User: What surface does this minibinder cover on its target, a TRAM domain-containing protein from a Desulfurococcaceae archaeon?

Target: MTKYRNYSDPYSVNVQRFSIYYDKNAKSKTPQVGDELTVKIVEVDEEGRGVGYYNDFKVVIPRAVLGEKVRVVVKKVEGRALHASVIERFGVSRK

Starting binder: SSDEIKEILRQFIKNLEYLRKRFRKKKSKKSVSSIGARSLIDRMEETGVVSEEIIQNLRSIIRKNPGKSAETIFKALSNYIKEVLKDL

Predicted starting complex, target first:
């Protein structure tokens, strides 16, 4: 029983979490200018711009409104904020 | 269709009420509220399903109420759309 007291549980957990996390999320860490994203608008700012989120990034989208889902192209990256323009609207834009 | 128009109008009411609450909290300048209101009306026009009369009435509300608070403007716009919904 004491032989397995030092089993590699701490190492296994750390290695699995570390490896899986990095490998699974090794696409682009930050969306780049020109990338297309699909974003649901969950806020609207004071200028009437839609705000959504893609992973850990705030996406600010002119002419997008609360409650719609849009495909956008990234125009500018500012840290964890993206500025993007609508290229397709789902639901509302189909009209 | 009438159901499509109603859903779009309800969506814009949600946006206007969200902004109303946001501006109530900040007491923002009038010019900023006009930009947000105009942006939403432009987006509503872009859908192509809301009549020109409704769009012009919404724009008229902004134009005819210079000096009103952001909250007052968004409330007036929201109330107008609610009245339109009652008539559909």
């Amino acid at each position: 029983m004491t032989k397995y007291r030092n089993y590699s549980d701490p190492y296994s957990v750390n290695v699995q979490r570390f490896s899986i996390y990095y490998d699974k999320n090794a696409k682009s860490k930050t969306p780049q200018v020109g990338d297309e994203l699909t974003v649901k608008i969950v806020e609207v700012d004071e200028e009437g711009r839609g705000v959504g989120y893609y992973n850990d990034f705030k996406v600010v989208i002119p002419r997008a409104v609360l409650g719609e889902k849009v495909r956008v192209v990234v125009k500018k990256v500012e840290g964890r904020a993206l500025h993007a323009s609508v290229i397709e609207r789902f639901g509302v834009s189909r009209k | 269709s009438s159901d499509e128009i109603k859903e779009i109008l309800r969506q814009f009411i949600k946006n206007l009420e969200y902004l109303r609450k946001r501006f109530r909290k900040k007491k923002s300048k009038k010019s900023v509220s006009s930009i947000g209101a105009r942006s939403l009306i432009d987006r509503m026009e872009e859908t192509g399903v809301v009549s020109e009369e409704i769009i012009q009435n919404l724009r008229s509300i902004i134009r005819k109420n210079p000096g009103k608070s952001a909250e007052t403007i968004f409330k007036a716009l929201s109330n107008y759309i609610k009245e339109v919904l009652k008539d559909l």

Reply: Its first two helices lie across a stretch of strand and loop. The target offers hydrophobic Val44, Val65 and Leu66, acidic Glu43, Asp45, Glu46 and Glu47, and basic Arg63 and Arg89. All structures and binding outcomes here are computed estimates, and none has been measured. Each mutant is compared with the baseline, the best design so far.

User: If we introduce N15T and I73L, should we expect the binder to improve?

Reply: No, expect no meaningful change, so the baseline stays. Like Asn15, the binder's Thr15 hydrogen-bonds to the backbone of target Leu66, though its packing shifts from Val65 and Leu66 to Val44. Binder position 73 has no steady target contact either way.

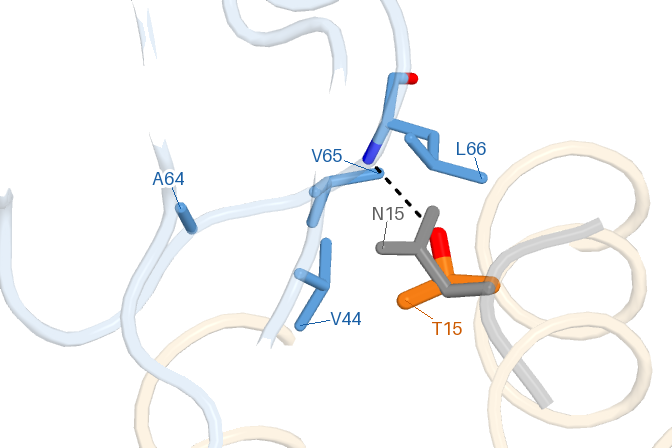
N15T near target Val44, Val65 and Leu66, with the old side chain gray, the new one orange and target residues blue. Only one of the repeated predictions is pictured each time, with dashes for its possible hydrogen bonds; the text follows the consensus of the predictions, so the two can differ.

User: Is the effect of E17D with L40I on affinity positive, negative or null?

Reply: Strongly positive in the prediction, and this mutant becomes the baseline. Binder position 17 stays off the interface. Leu40 only grazes target Val65, while Ile40 brushes Val44 and Gly48 too. The branched side chain may fit better, but such light contacts hardly explain the gain, and neither replacement is tested alone.

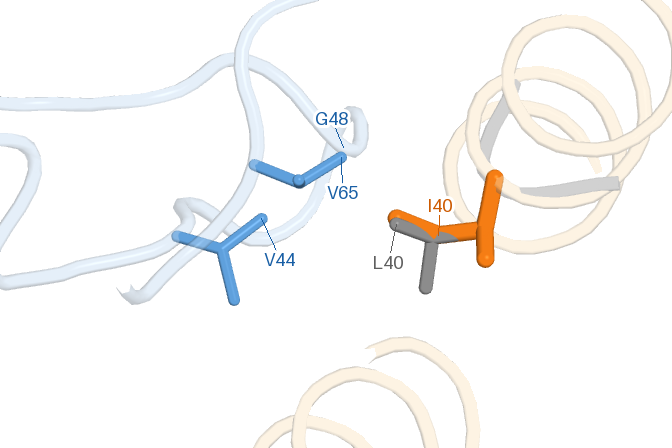
L40I beside target Val44, Gly48 and Val65.

User: How does F74M stack up against the baseline?

Reply: Ahead in predicted binding, so it is kept. Neither side chain at this site in the binder's fourth helix has a steady target contact, suggesting an indirect effect. Binder Arg43 gains a hydrogen bond to the backbone of target Ser93 and loses its salt bridge to Glu68, among other shifts that give no clear explanation.

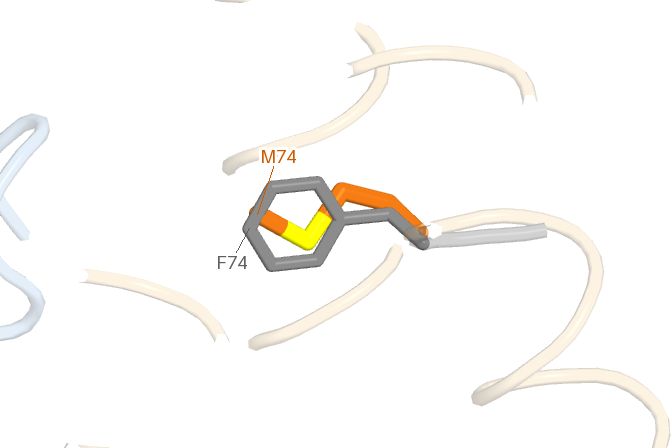
F74M, with no target residue close enough to draw.

User: Should we expect I35K to help?

Reply: No, expect a large decline, and the baseline stands. Ile35, in the binder's second helix, rests against target Glu47. Lysine keeps that contact and adds a salt bridge, but binder Gln11, Lys14 and Val32 lose their packing against the target. An exposed charge pair may be too little to repay that disturbance.

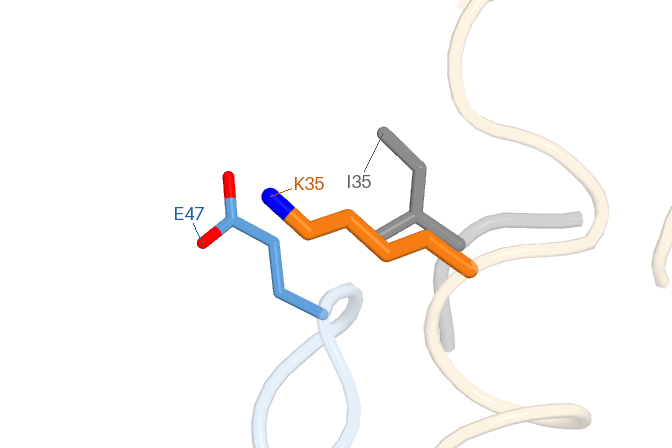
I35K beside target Glu47.

User: What is the effect of Q11L, K14M and K21E together?

Reply: Predicted to be positive, and all three carry forward. In the binder's first helix, Gln11 touches target Val65, whereas Leu11 also reaches Gly67 and Val92. Met14 takes over from lysine against target Leu66, and position 21 stays off the interface. Nonpolar side chains plausibly suit this hydrophobic patch, though the credit cannot be divided.

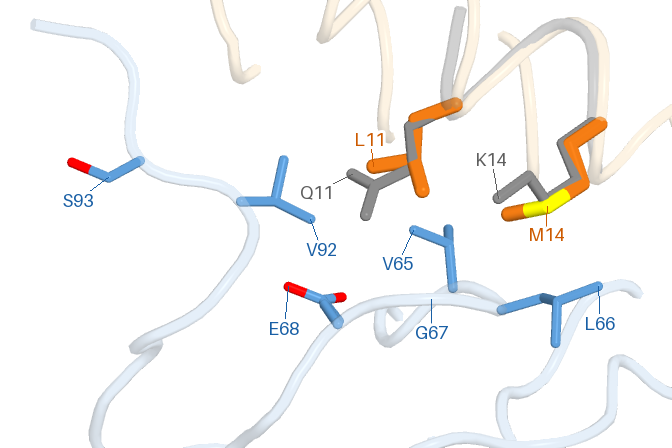
Q11L and K14M near target Val65, Leu66, Gly67 and Val92.

User: How does a mutant with E4L, G36V and E46L compare?

Reply: It is predicted to fall far behind, with no reliable bound arrangement, and is dropped. In the baseline, binder Glu4 is off the interface, Gly36 skims target residues 46 to 48, and binder Glu46 pairs with target Arg63. Valine may crowd the close approach, and leucine cannot form the salt bridge. Either could contribute.

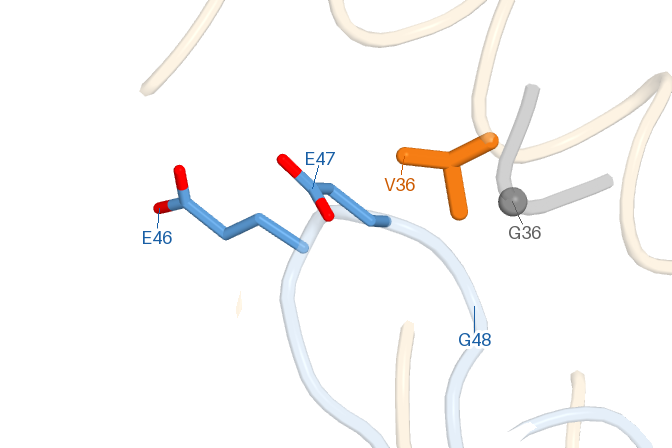
G36V facing target Glu46, Glu47 and Gly48.

User: Would I8V with L11D improve the binder?

Reply: No, expect a steep decline, so neither is kept. Binder position 8 has no steady contact before or after. Asp11 forms a salt bridge with target Arg94 but gives up leucine's contacts with Val65, Gly67 and Val92. Losing that hydrophobic cover is the likelier cause.

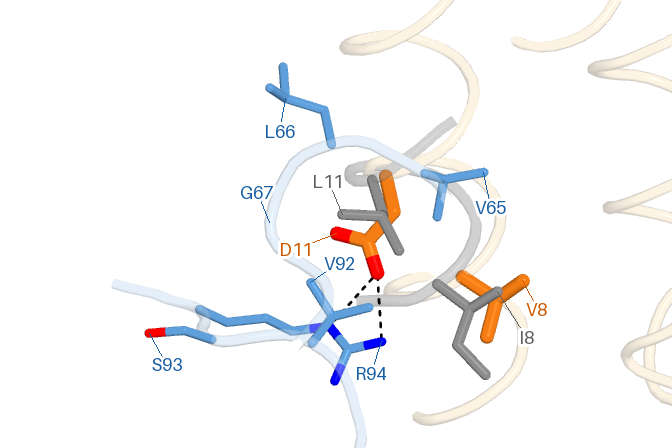
L11D and I8V near target Val65, Gly67, Val92 and Arg94.

User: Are G36Q and G48E positive, negative or null for affinity?

Reply: Strongly negative in the prediction, which finds no convincing complex, so the baseline stays. Glutamine adds bulk where binder Gly36 passes close to target residues 46 to 48. The binder's own Gly48 sits in a loop with no steady target contact, though replacing it could strain that loop.

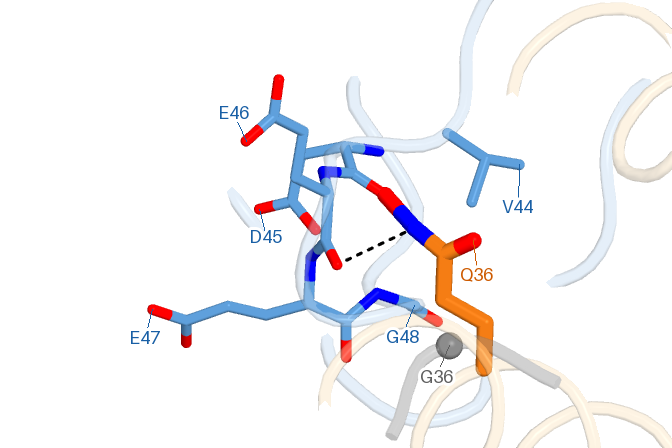
G36Q facing target residues Val44 through Gly48.

User: Where does K75M stand against the baseline?

Reply: Roughly level in predicted binding, and it is not adopted. Neither lysine nor methionine at this site in the binder's fourth helix engages the target, so the charge there seems to matter little.

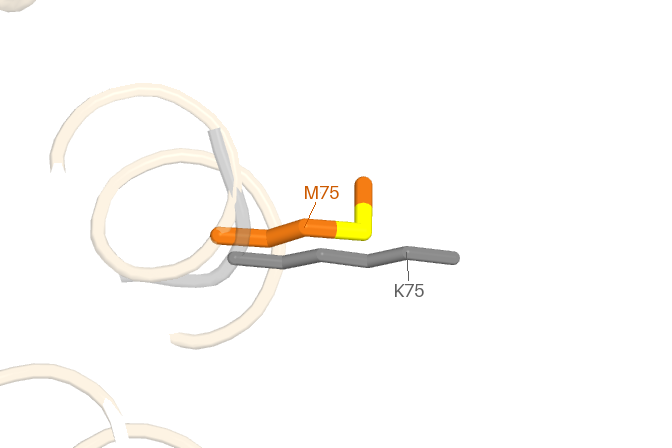
K75M, with no target residue near enough to show.

User: If we make Y18F, L19M and F23L, should binding improve?

Reply: No, expect a decline, leaving the baseline as it is. Binder Phe18 keeps tyrosine's contacts with target Glu43, Val44 and Leu66. Met19 extends beyond target Val44 to Glu46 and Gly48, and Leu23 still meets Glu46. However, binder Arg22 loses its hydrogen bond to the target's Val44 backbone, and Ser39 its packing against Gly48. The combination may seat the helices less well.

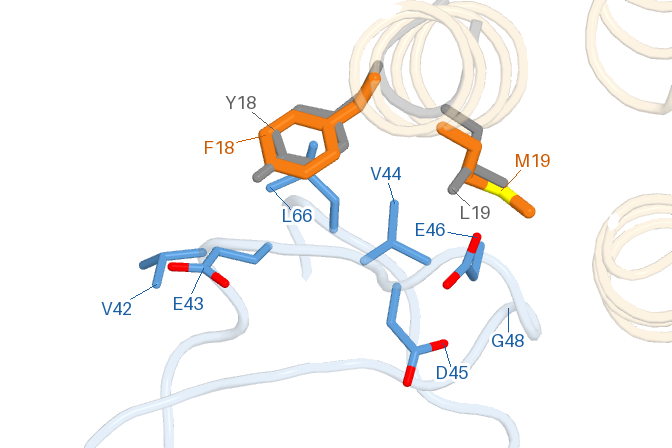
Y18F and L19M near target Glu43, Val44, Glu46, Gly48 and Leu66.

User: What effect do S39A and E46D have?

Reply: A positive one in the prediction, giving a new baseline. Binder Ala39 stays against target Gly48 while giving up serine's hydrogen bond to its backbone. Binder Asp46 keeps the salt bridge to target Arg63 with a shorter side chain, and Phe12 regains contact with target Val65. A snugger fit is plausible, but either replacement could be responsible.

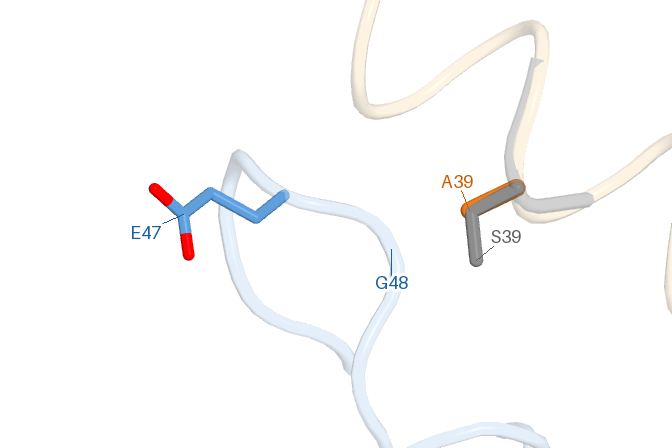
S39A beside target Glu47 and Gly48.

User: How does N15T fare when paired with G36A?

Reply: It is predicted to trail the baseline and is set aside. Binder Thr15 keeps the hydrogen bond to the target's Leu66 backbone and touches Val44 and Val65. Binder Ala36 presses on target Glu47, which glycine only skims. Since N15T appears in an earlier neutral mutant, suspicion falls on the added methyl at 36, although the background differs.

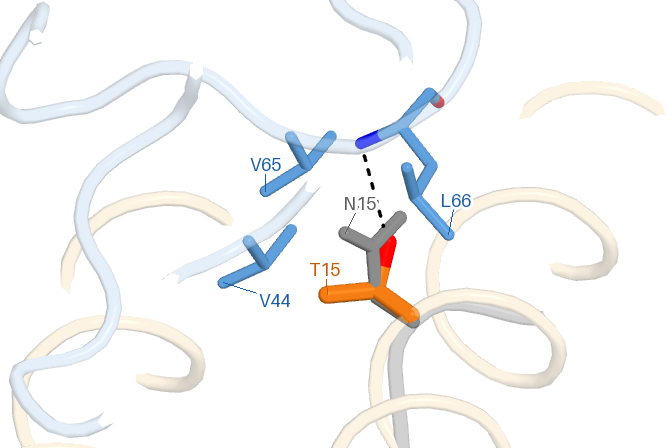
N15T among target Val44, Val65 and Leu66.

User: Should we expect an improvement from F23Y and D46E?

Reply: No, expect a decline, so both are discarded. Binder Tyr23 adds a hydrogen bond to the backbone of target Glu46, and binder Glu46 lies against target Arg63 while keeping the salt bridge. Yet binder Arg22 loses its hydrogen bond to target Val44. The result fits a preference for the shorter acid without isolating it.

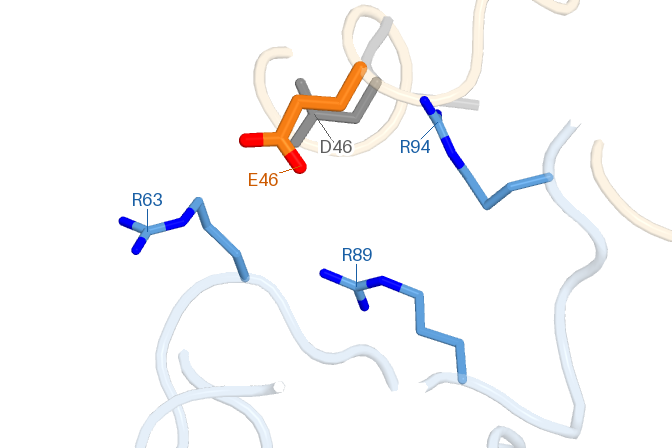
D46E near target Arg63, Arg89 and Arg94.

User: What do Y18R, I40K and R43Q do to affinity?

Reply: The predicted effect is strongly negative, with no trustworthy placement of the binder, and the baseline holds. Positive charges replace binder Tyr18 and Ile40, both near target Val44. Glutamine also removes binder Arg43, which lies along target Arg63, Val65 and Arg89, pairs with Glu68 and hydrogen-bonds to the Ser93 backbone. Any of these could be costly.

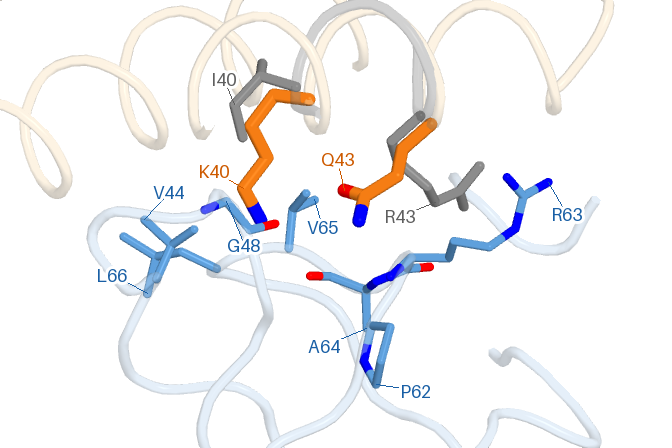
R43Q and I40K overlaid on the baseline's pose, near target Val44, Gly48, Arg63 and Val65.

User: How does D46Y measure up?

Reply: Behind in predicted binding, so aspartate stays. Binder Asp46 forms a salt bridge with target Arg63, whereas tyrosine merely brushes Arg89. This single replacement supports the value of an acid facing that basic patch.

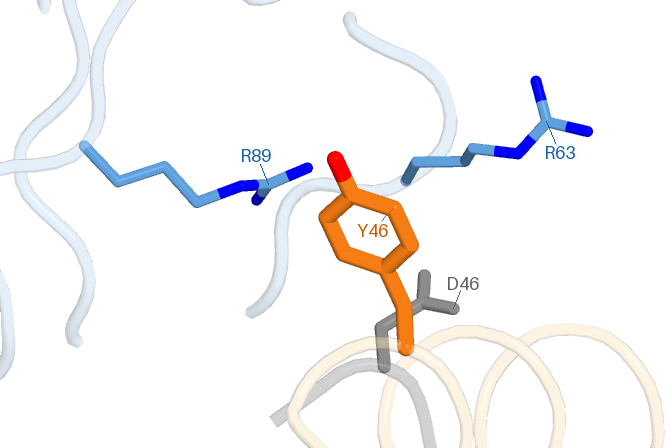
D46Y near target Arg63 and Arg89.

User: Would I8S make a better binder?

Reply: No, expect no meaningful change, and the baseline remains. Isoleucine and serine at binder position 8 both just graze target Val92. That tolerance also points toward L11D as the cause of the earlier decline with I8V.

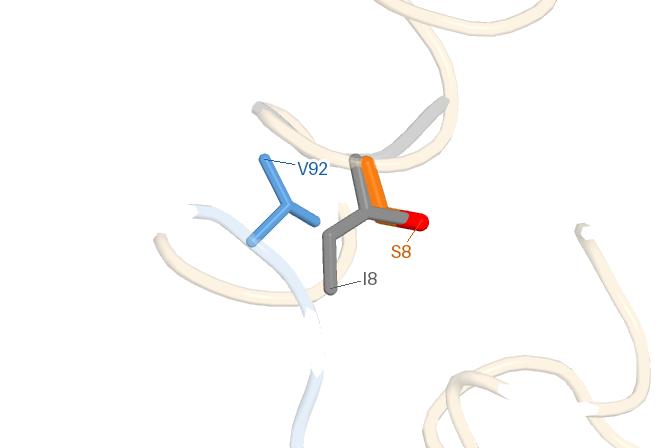
I8S beside target Val92.

User: Is G36R with A39S positive, negative or null?

Reply: Sharply negative by prediction, with no dependable docking, so neither carries forward. Binder Ala39 sits against target Gly48, but earlier baselines accommodate serine there, making Arg36 the stronger suspect. Target Glu46 and Glu47 offer complementary charge, yet there is probably no room for arginine.

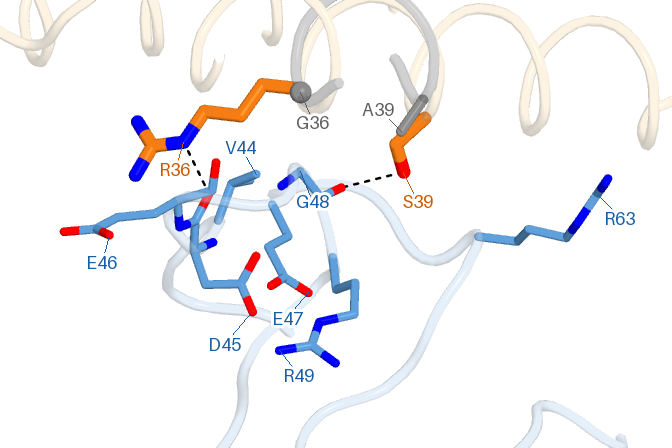
G36R and A39S near target Glu46, Glu47, Gly48 and Arg63.

User: How does the F12L and N15M mutant compare?

Reply: Far behind in the prediction, which cannot settle on a complex, so it is dropped. In the baseline, binder Phe12 and Asn15 both touch target Val65, and Asn15 hydrogen-bonds to the Leu66 backbone. Methionine's side chain cannot supply that bond as asparagine or threonine can, though losing the phenyl ring may also matter.

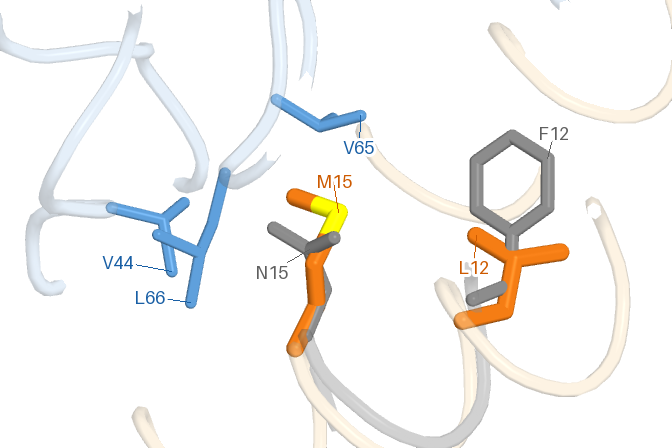
N15M and F12L overlaid on the baseline's pose, near target Val44, Val65 and Leu66.

User: If we introduce Y18H and T47Q, should we expect a gain?

Reply: No, expect a decline, and the baseline stays. Binder His18 meets the same target residues as tyrosine, Glu43, Val44 and Leu66, with a smaller, more polar ring. Binder position 47 trades a faint contact with target Lys95 for faint ones with Val92 and Arg94. Binder Phe12 leaves target Val65 and Arg22 loses its hydrogen bond to Val44, perhaps reflecting a less well seated first helix.

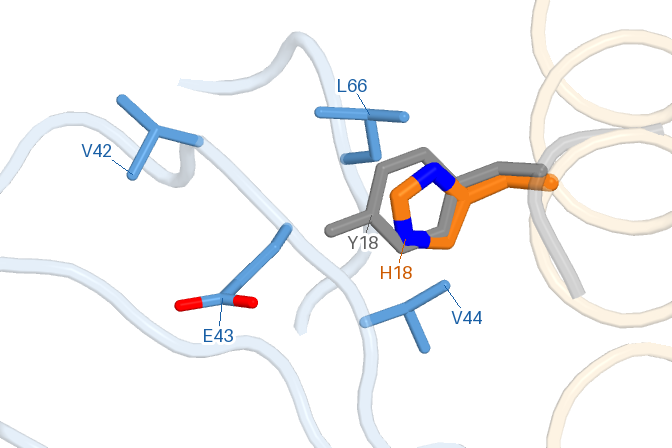
Y18H near target Glu43, Val44 and Leu66.

User: Which design is best overall?

Reply: The one carrying Q11L, K14M, E17D, K21E, S39A, L40I, E46D and F74M. Its modelled interface is confident, and it is predicted to bind far better than the start.

Final binder: SSDEIKEILRLFIMNLDYLRERFRKKKSKKSVSSIGARAIIDRMEDTGVVSEEIIQNLRSIIRKNPGKSAETIMKALSNYIKEVLKDL

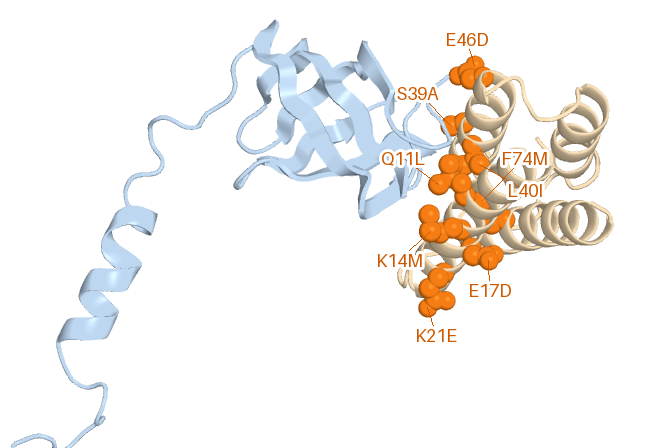
The final complex, with the target pale blue, the binder pale orange and side chains that differ from the start as orange spheres.

User: What does this target want from a binder?

Reply: The predictions favor hydrophobic cover over target Val44, Val65 and Leu66, supplied by binder Leu11, Phe12, Met14, Tyr18 and Leu19. Among them, position 15 appears to need a small polar side chain that hydrogen-bonds to the target's Leu66 backbone.

Along the target's acidic loop, they favor binder Arg22 bonding to the Val44 backbone, Phe23 and Lys26 against Glu46, and Ile35 against Glu47. The close approach seems to call for glycine at binder position 36 and a small residue at 39. Farther along, binder Arg43 reaches target Glu68 and Ser93, and a short acid at binder position 46 pairs with target Arg63.

The predictions argue against enlarging binder Gly36, removing the acid at 46, or trading hydrophobic side chains at 11 and 35 for charged ones, even when a new salt bridge forms. Many of these preferences rest on combined replacements, so they remain inferences.